Nanobody substitutions against a bacterial antibiotic biosynthesis monooxygenase

Target, antibiotic biosynthesis monooxygenase: MLKYGLLAKLEAKPGMEREVATLLAGALPIAQGEHETRTWYAFRSGPTSFGIFDTFEDEHGREAHLQGQIAKALMDNADRLLARPPTIDKIDLMAAKN

Starting nanobody binder, numbered sequentially: QVQLVESGGALVQPGGSLRLSCAASGFTVSTHAMRWYRQAPGKEREWVAYISAYEGITSYEDSVKGRFTISRDDARNTVYLQMNSLKPEDTAVYYCAKQSIEDGGLKISSWGQGTQVTVSS

In silico complex, binder last:
């Protein structure tokens, strides 16, 4: 049962929107290789606003994702691409339809 | 209290090898992503190598791929950087770094003091 989530929000610097989109889309193969990351959605919610929502069955899988290669890629590129550091919220899923 | 202590830096000739060690205390290295950075004189600190928490997935900066290997000894709570085929361009202070989330953000939460590697003939 999926009970754990993460919501990352990213605000691109003006002019960096395409590169942020490319970074997020390019992370899909990494997410697909993370067996404990059960769902993973990269999204754009405004002209410069982007995010990732993903879900896990337990805290171990969530912590492994936070300490994994996608988090690395966000950290490594944040100063160049983002107007501010990404925010990451731990989510307790209260209901889900799959 | 988190501490990272690097050791193993030395003066070596081109083509030589060194192994750097990063002894950690105050946390378990296997539960955090760990990195090596380096800073050459007059340059910005740059990322060199990475090892993920738990599974130990590794990745490397392009100029060191195939020559450097990051590894972890969980029993000794220590991270290593094996450096082979050293070049003068590898001359730098090398830093071990711990990755964490703090205050809702991803960051390097701790650094070691650094260890000097000098490659010259």
């Amino acid at each position: 049962m999926l009970k754990y989530g993460l919501l990352a929000k990213l605000e691109a610097k003006p002019g960096m929107e395409r590169e942020v989109a490319t970074l997020l889309a390019g992370a899909l193969p990494i997410a697909q290789g993370e067996h404990e990351t059960r769902t993973w959605y990269a999204f754009r919610s405004g002209p410069t606003s982007f995010g990732i929502f993903d879900t896990f069955e337990d805290e171990h899988g969530r912590e492994a994702h936070l300490q994994g290669q996608i988090a690395k890629a966000l950290m490594d590129n944040a100063d160049r691409l983002l107007a501010r550091p990404p925010t990451i919220d731990k989510i307790d899923l209260m209901a889900a339809k799959n | 209290q988190v501490q990272l202590v690097e050791s193993g830096g030395a003066l070596v000739q081109p083509g030589g090898s060194l192994r750097l060690s990063c002894a950690a205390s105050g946390f378990t290295v296997s539960t955090h992503a760990m990195r090596w950075y380096r800073q050459a004189p007059g340059k910005e600190r740059e990322w060199v190598a990475y090892i993920s928490a738990y599974e130990g997935i590794t990745s490397y900066e392009d100029s060191v791929k195939g020559r450097f290997t990051i590894s972890r000894d969980d029993a000794r709570n220590t991270v290593y950087l094996q450096m082979n085929s050293l070049k003068p361009e590898d001359t730098a202070v090398y830093y071990c770094a711990k990755q964490s989330i703090e205050d809702g953000g991803l960051k390097i939460s701790s650094w070691g003091q650094g260890t000097q590697v000098t490659v010259s003939s």

All structures and effects here come from comparing computed predictions, not from measurement.

1. The first round tries S52Y in the binder's CDR2, where serine grazes target Q67 and G68. The predicted outcome for engagement of the target is a large loss against the starting design. The variant cannot be placed reliably, perhaps because there is no room for a ring so near that target loop.

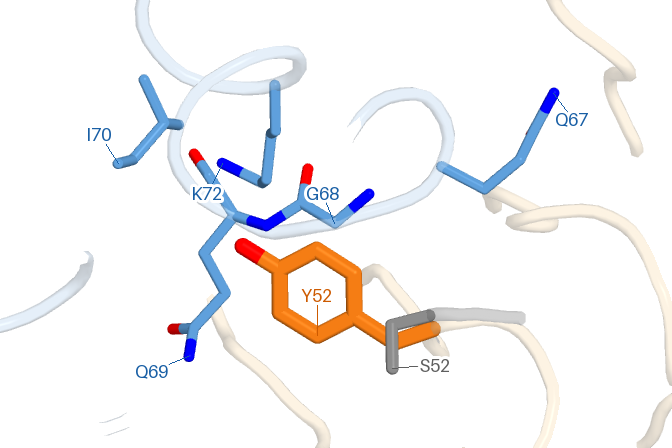
S52Y laid onto the earlier pose, with the old side chain gray, the new one orange, and target Q67, G68, Q69, I70 and K72 blue. Throughout, dashed lines are the polar contacts of just the one model drawn; the text counts only contacts that most of the models share.

2. T31D puts an acid in CDR1, where threonine lightly brushes target E63 and Q67. Taken on its own, it appears in the prediction to disfavor binding strongly. No dependable complex emerges, so repulsion from target E63 is only a guess.

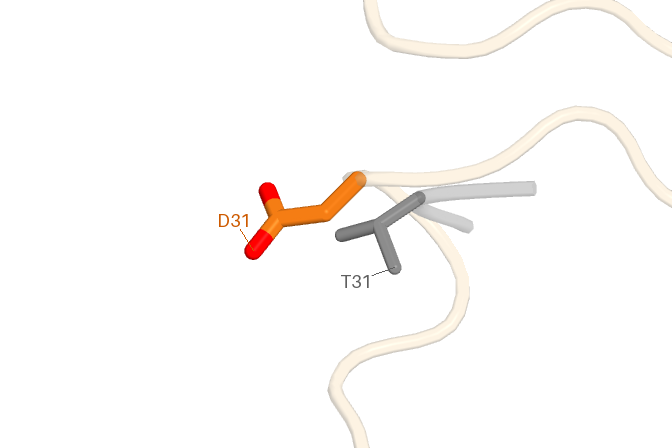
T31D, with no target residue near enough to draw.

3. The binder is changed by R35K+Y54H+G105R. R35 lies against target M75 and forms a salt bridge with target D76, Y54 rests on target H60 and A64, and G105 grazes target P86. What follows for predicted binding is severe impairment. The pose is uncertain, and no one substitution can be blamed.

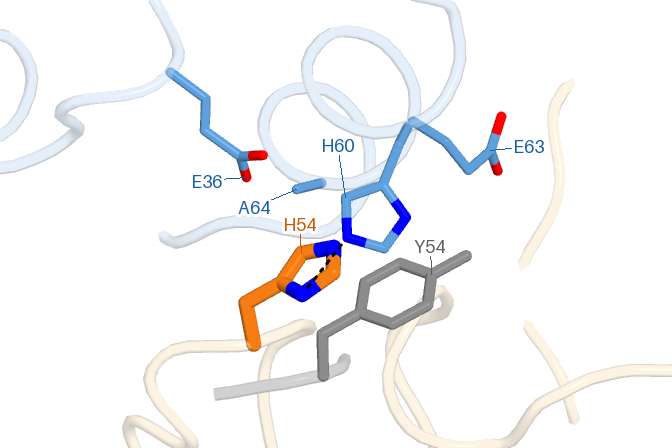
Y54H beside target E36, H60, E63 and A64.

4. T31K puts a positive charge on the position that brushes target E63 and Q67. When it is introduced into the incumbent, still the starting design, modelled binding is greatly weakened, with no reliable pose. Since both charges fail, simple electrostatics is a poor explanation; threonine may instead support the shape of CDR1.

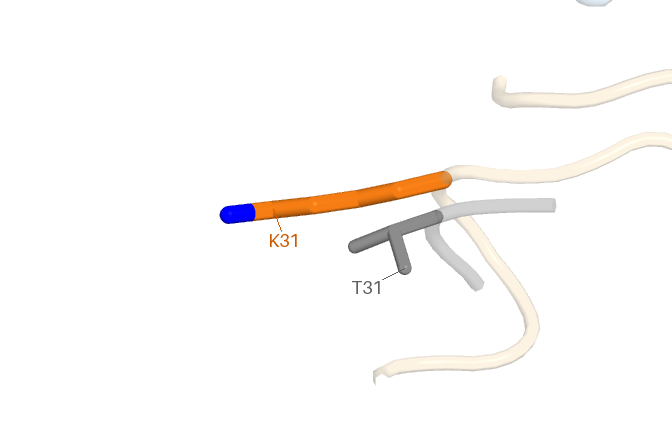
T31K, with no target residue within drawing range.

5. R35P replaces the arginine that meets target M75 and pairs with target D76. All told, the variant is predicted to bind far more weakly. Its placement is unresolved, but proline cannot make the salt bridge and may also distort the backbone.

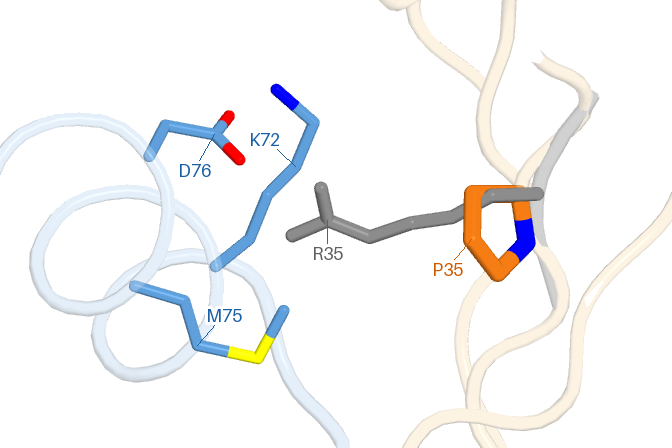
R35P laid onto the earlier pose, near target K72, M75 and D76.

6. Next comes A33Q+Y54S+I101W. A33 sits against target Q67 and hydrogen-bonds to it through its own backbone, Y54 covers target H60 and A64, and I101 touches target L66. The computed outcome is a large loss of engagement. Crowding or lost aromatic packing could be responsible, but there is no trustworthy structure to consult.

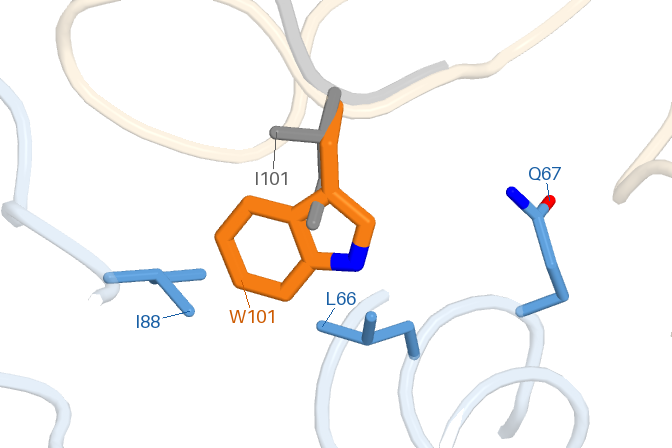
I101W laid onto the earlier pose, near target L66, Q67 and I88.

7. A33N enlarges the CDR1 alanine that lies against target Q67. By itself, it appears to disfavor modelled binding heavily, and no clear pose results. Asparagine has the same backbone hydrogen-bonding groups, so its larger, polar side chain is the likely problem.

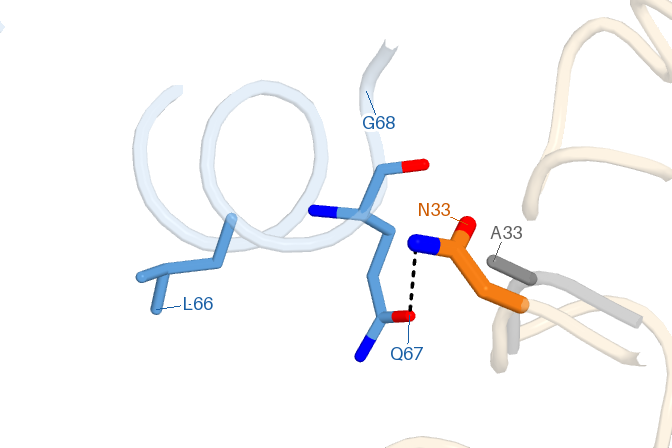
A33N beside target L66, Q67 and G68.

8. Q99D changes a CDR3 glutamine that leans on target M75. What follows is a steep drop in expected binding. The complex is poorly defined; a shorter, charged side chain plausibly suits the nonpolar methionine badly.

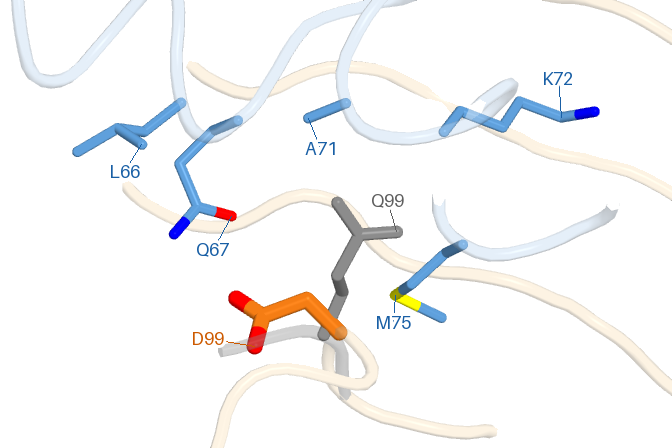
Q99D laid onto the earlier pose, among target L66, Q67, A71, K72 and M75.

9. G105V adds a side chain in CDR3, where glycine just reaches target P86. When it enters the incumbent, predicted binding improves, and it is carried forward. Valine only skims target P85 and P86, so contacts explain little. It may stiffen the loop or offer the prolines some nonpolar surface.

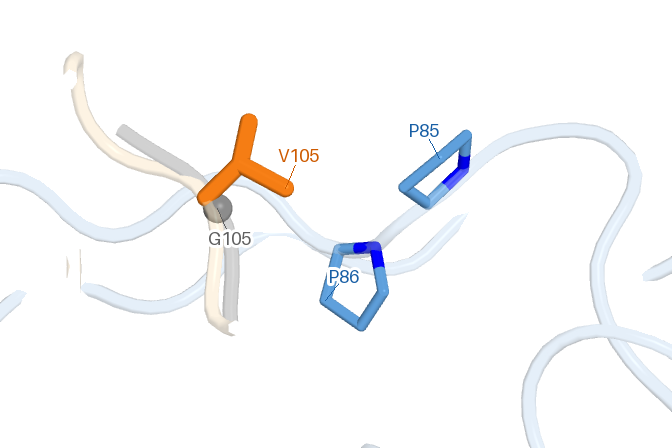
G105V beside target P85 and P86.

10. H32T replaces a CDR1 histidine resting against target Q67. Overall, this variant is expected to bind far more weakly than the incumbent. No convincing pose is found, and a small branched residue may be unable to fill the ring's space.

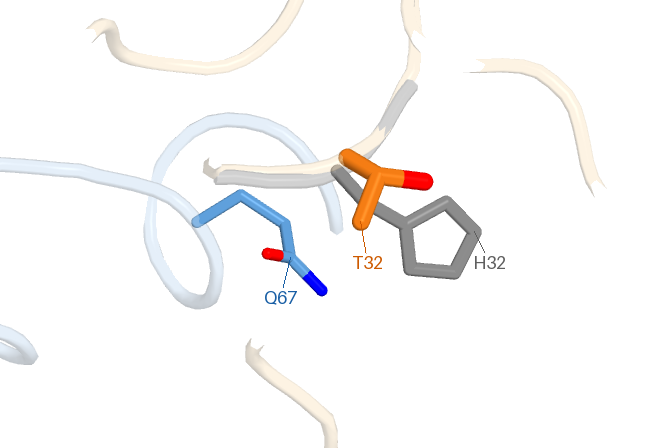
H32T beside target Q67.

11. I101L moves the branch point of a CDR3 side chain that now contacts target L66 and I88. The predicted outcome is an improvement, making G105V+I101L the incumbent. Leucine keeps those partners, while binder Q99 gains a backbone hydrogen bond to target Q67 and binder L106 reaches target L66. The different shape probably lets the loop settle better.

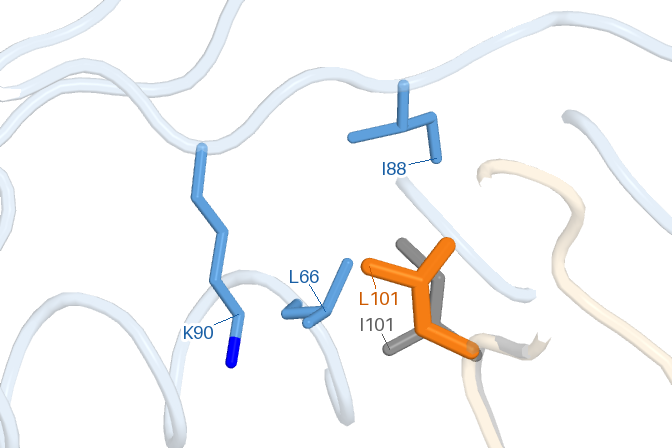
I101L beside target L66, I88 and K90.

12. Y50D replaces a CDR2 tyrosine that hydrogen-bonds to the backbone of target Q67 and G68 and lies along target K72. Alone, it appears strongly unfavorable for computed binding. Aspartate still touches target K72 and forms a salt bridge with it, but the hydrogen bonds vanish and binder L106 leaves target I88. A charge pair apparently cannot replace tyrosine's reach.

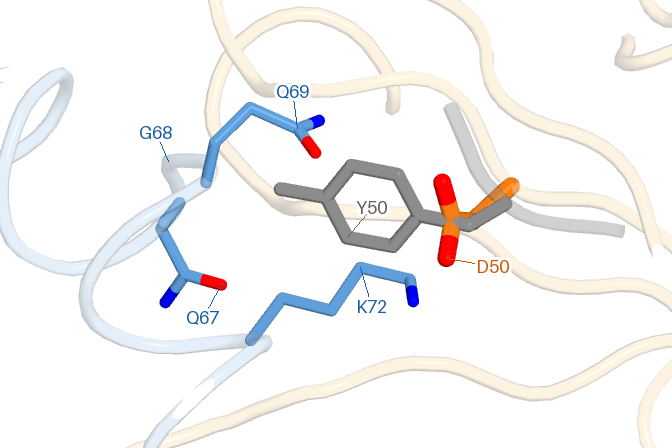
Y50D beside target Q67, G68, Q69 and K72.

13. CDR3 is changed by L101Y+V105D+I108L. L101 contacts target L66 and I88, V105 skims target P85 and P86, and I108 meets target M75. The consequence for predicted binding is impairment. Y101 adds contact with target K90 and a hydrogen bond to the backbone of target I88, D105 grazes only target P86, and L108 retains target M75. Binder Q99 trades its bond to target Q67 for one to the backbone of target L66, which binder L106 no longer touches. That rearrangement may outweigh the additions, though its cause is not isolated.

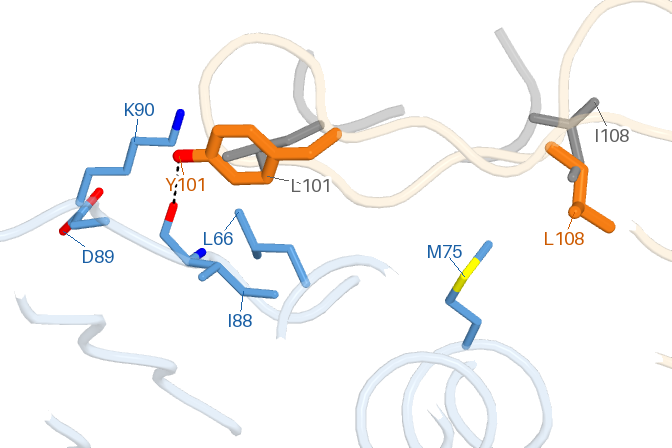
L101Y and I108L among target L66, M75, I88, D89 and K90.

14. In T31P+L101I+L106F, the outgoing T31 brushes target Q67, L101 meets target L66 and I88, and L106 nestles among target L66, A71 and I88. With these substitutions in the incumbent, modelled binding is greatly weakened. P31 grazes target E63 and Q67, I101 keeps the same partners, F106 exchanges target L66 for M75, and binder H32 loses its packing against target Q67. Undoing round 11 probably contributes, and proline may disturb CDR1.

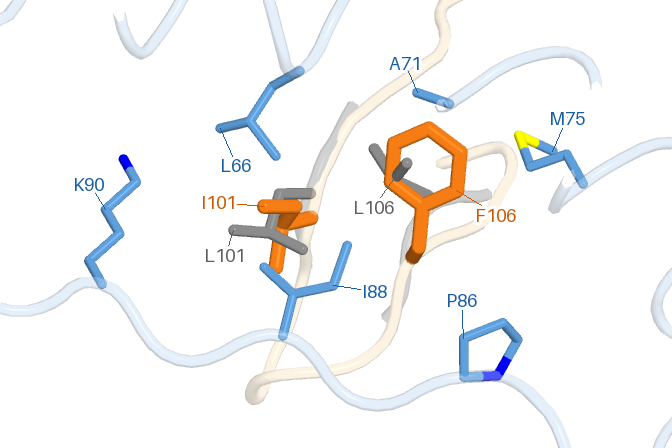
L106F and L101I among target L66, A71, M75, P86, I88 and K90.

15. S59Y enlarges a CDR2 serine that only just reaches target K72. On balance, the variant is predicted to bind more weakly. Tyrosine hydrogen-bonds to target Q69 and lies against target Q69 and K72, while binder L101 gains target K90. These added contacts do not explain the decline.

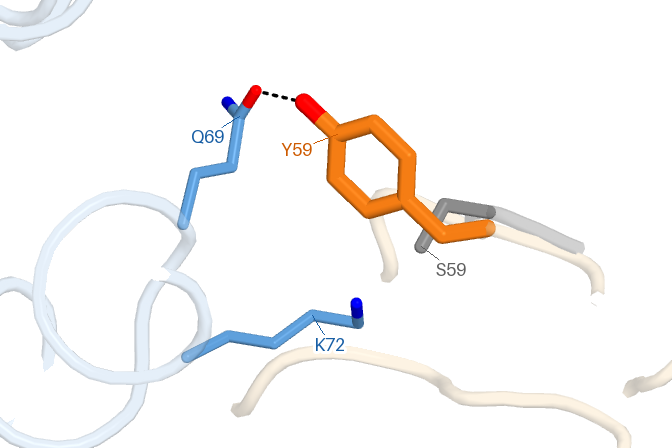
S59Y beside target Q69 and K72.

16. This round tries R35L+S59T+G104A. R35 pairs with target D76, S59 grazes target K72, and G104 shares a backbone-to-backbone hydrogen bond with target I88. The outcome for predicted engagement is a large loss, with no settled pose. Leucine cannot form the salt bridge and alanine may resist a turn that glycine allows, but the effects cannot be separated.

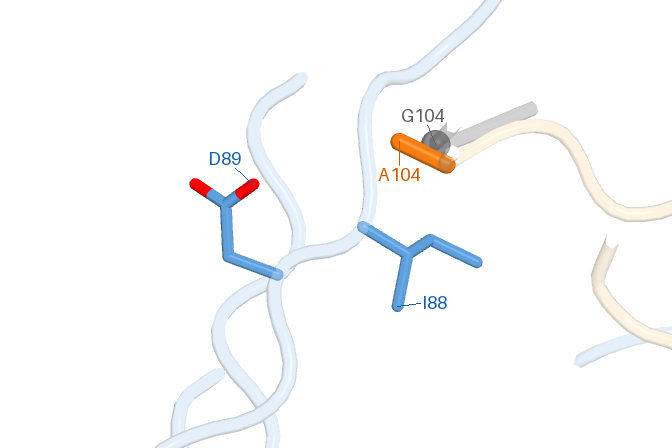
G104A beside target I88 and D89.

17. A33Q now comes singly, replacing the alanine that touches and hydrogen-bonds to target Q67. Taken on its own, it appears to disfavor predicted binding sharply. The binder again has no reliable placement, which, together with A33N, suggests very little room here.

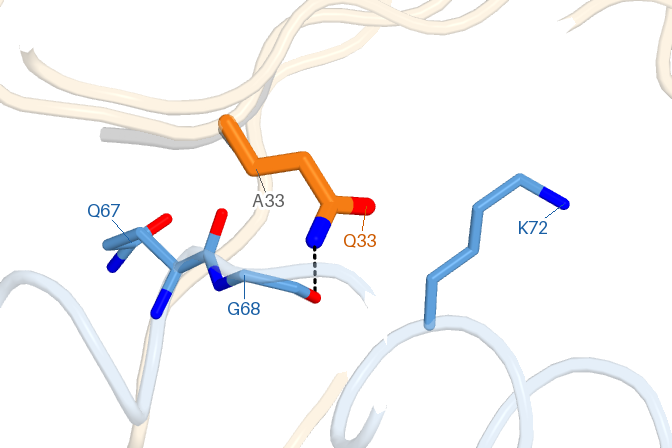
A33Q beside target Q67, G68 and K72.

18. The binder is changed by H32Y, at the histidine resting on target Q67. What follows for modelled binding is essentially no net effect, so the incumbent stays. Tyrosine keeps the contact. Given the result with threonine, a flat ring seems to be what matters.

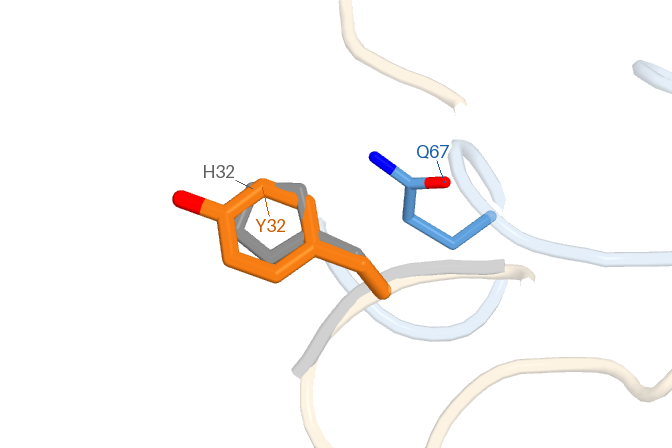
H32Y beside target Q67.

19. In H32Y+I57S+V105I, the outgoing H32 rests on target Q67, I57 leans on target Q69, and V105 skims target P85 and P86. When the set is introduced into the incumbent, predicted binding improves, and it is kept. S57 hydrogen-bonds to target Q69 through backbone and side chain, I105 sits against target P85, and Y32 merely brushes target Q67. Binder Y50 gains packing against target G68 and Q69, binder S59 bonds to target Q69, and binder L106 loses target L66. Since H32Y alone is neutral, the gain probably comes from the polar network, the larger residue at 105, or both.

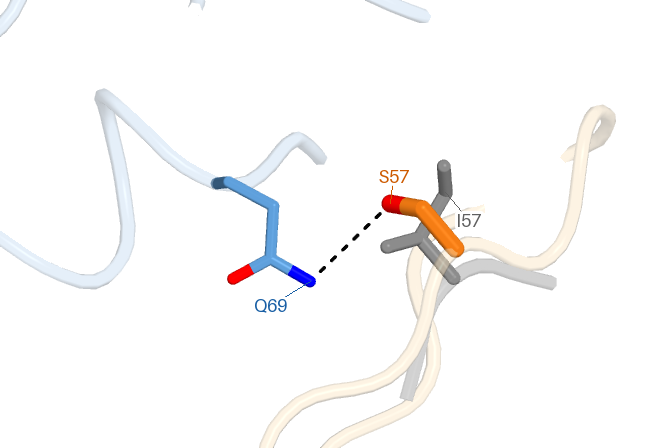
I57S beside target Q69.

The best design overall is H32Y+I57S+I101L+G105I relative to the start. It is predicted to bind far better, with a confidently modelled interface.

Final sequence: QVQLVESGGALVQPGGSLRLSCAASGFTVSTYAMRWYRQAPGKEREWVAYISAYEGSTSYEDSVKGRFTISRDDARNTVYLQMNSLKPEDTAVYYCAKQSLEDGILKISSWGQGTQVTVSS

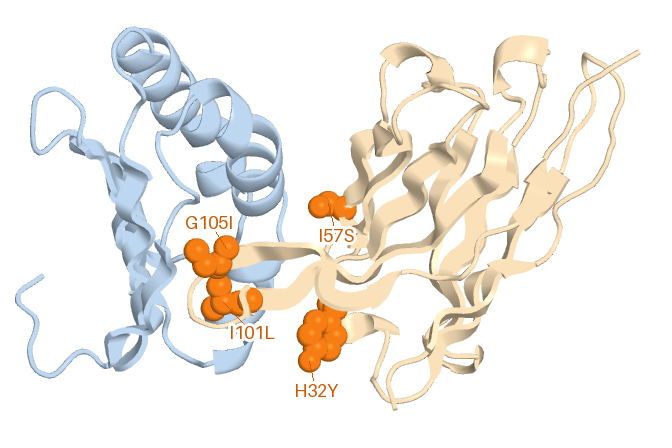
The whole final complex, with the target pale blue, the binder pale orange and side chains that differ from the start as orange spheres.

The predictions favor a binder that meets the target's Q67 to Q69 stretch with a close fit and hydrogen bonds. On the binder, that means small residues at 33 and 52, a ring at 32, tyrosine at 50 and a backbone bond from A53. Serines at 57 and 59 suit target Q69, although S57 is never tested alone. Around this core, binder R35 pairs with target D76, binder W47 meets target K72, and binder Y54 covers target H60, E63 and A64.

In CDR3, they favor aliphatic side chains: binder L101, L106 and I108 over target L66, A71, M75 and I88, and valine or isoleucine at binder 105 beside target P85. The best design also retains its own Q99 and G104, which hydrogen-bond to target Q67 and I88 respectively.

They disfavor charge at binder 31, threonine at 32, larger residues at 33, proline at 35, aspartate at 50 or 99, and tyrosine at 52 or 59, even where the replacement adds a contact.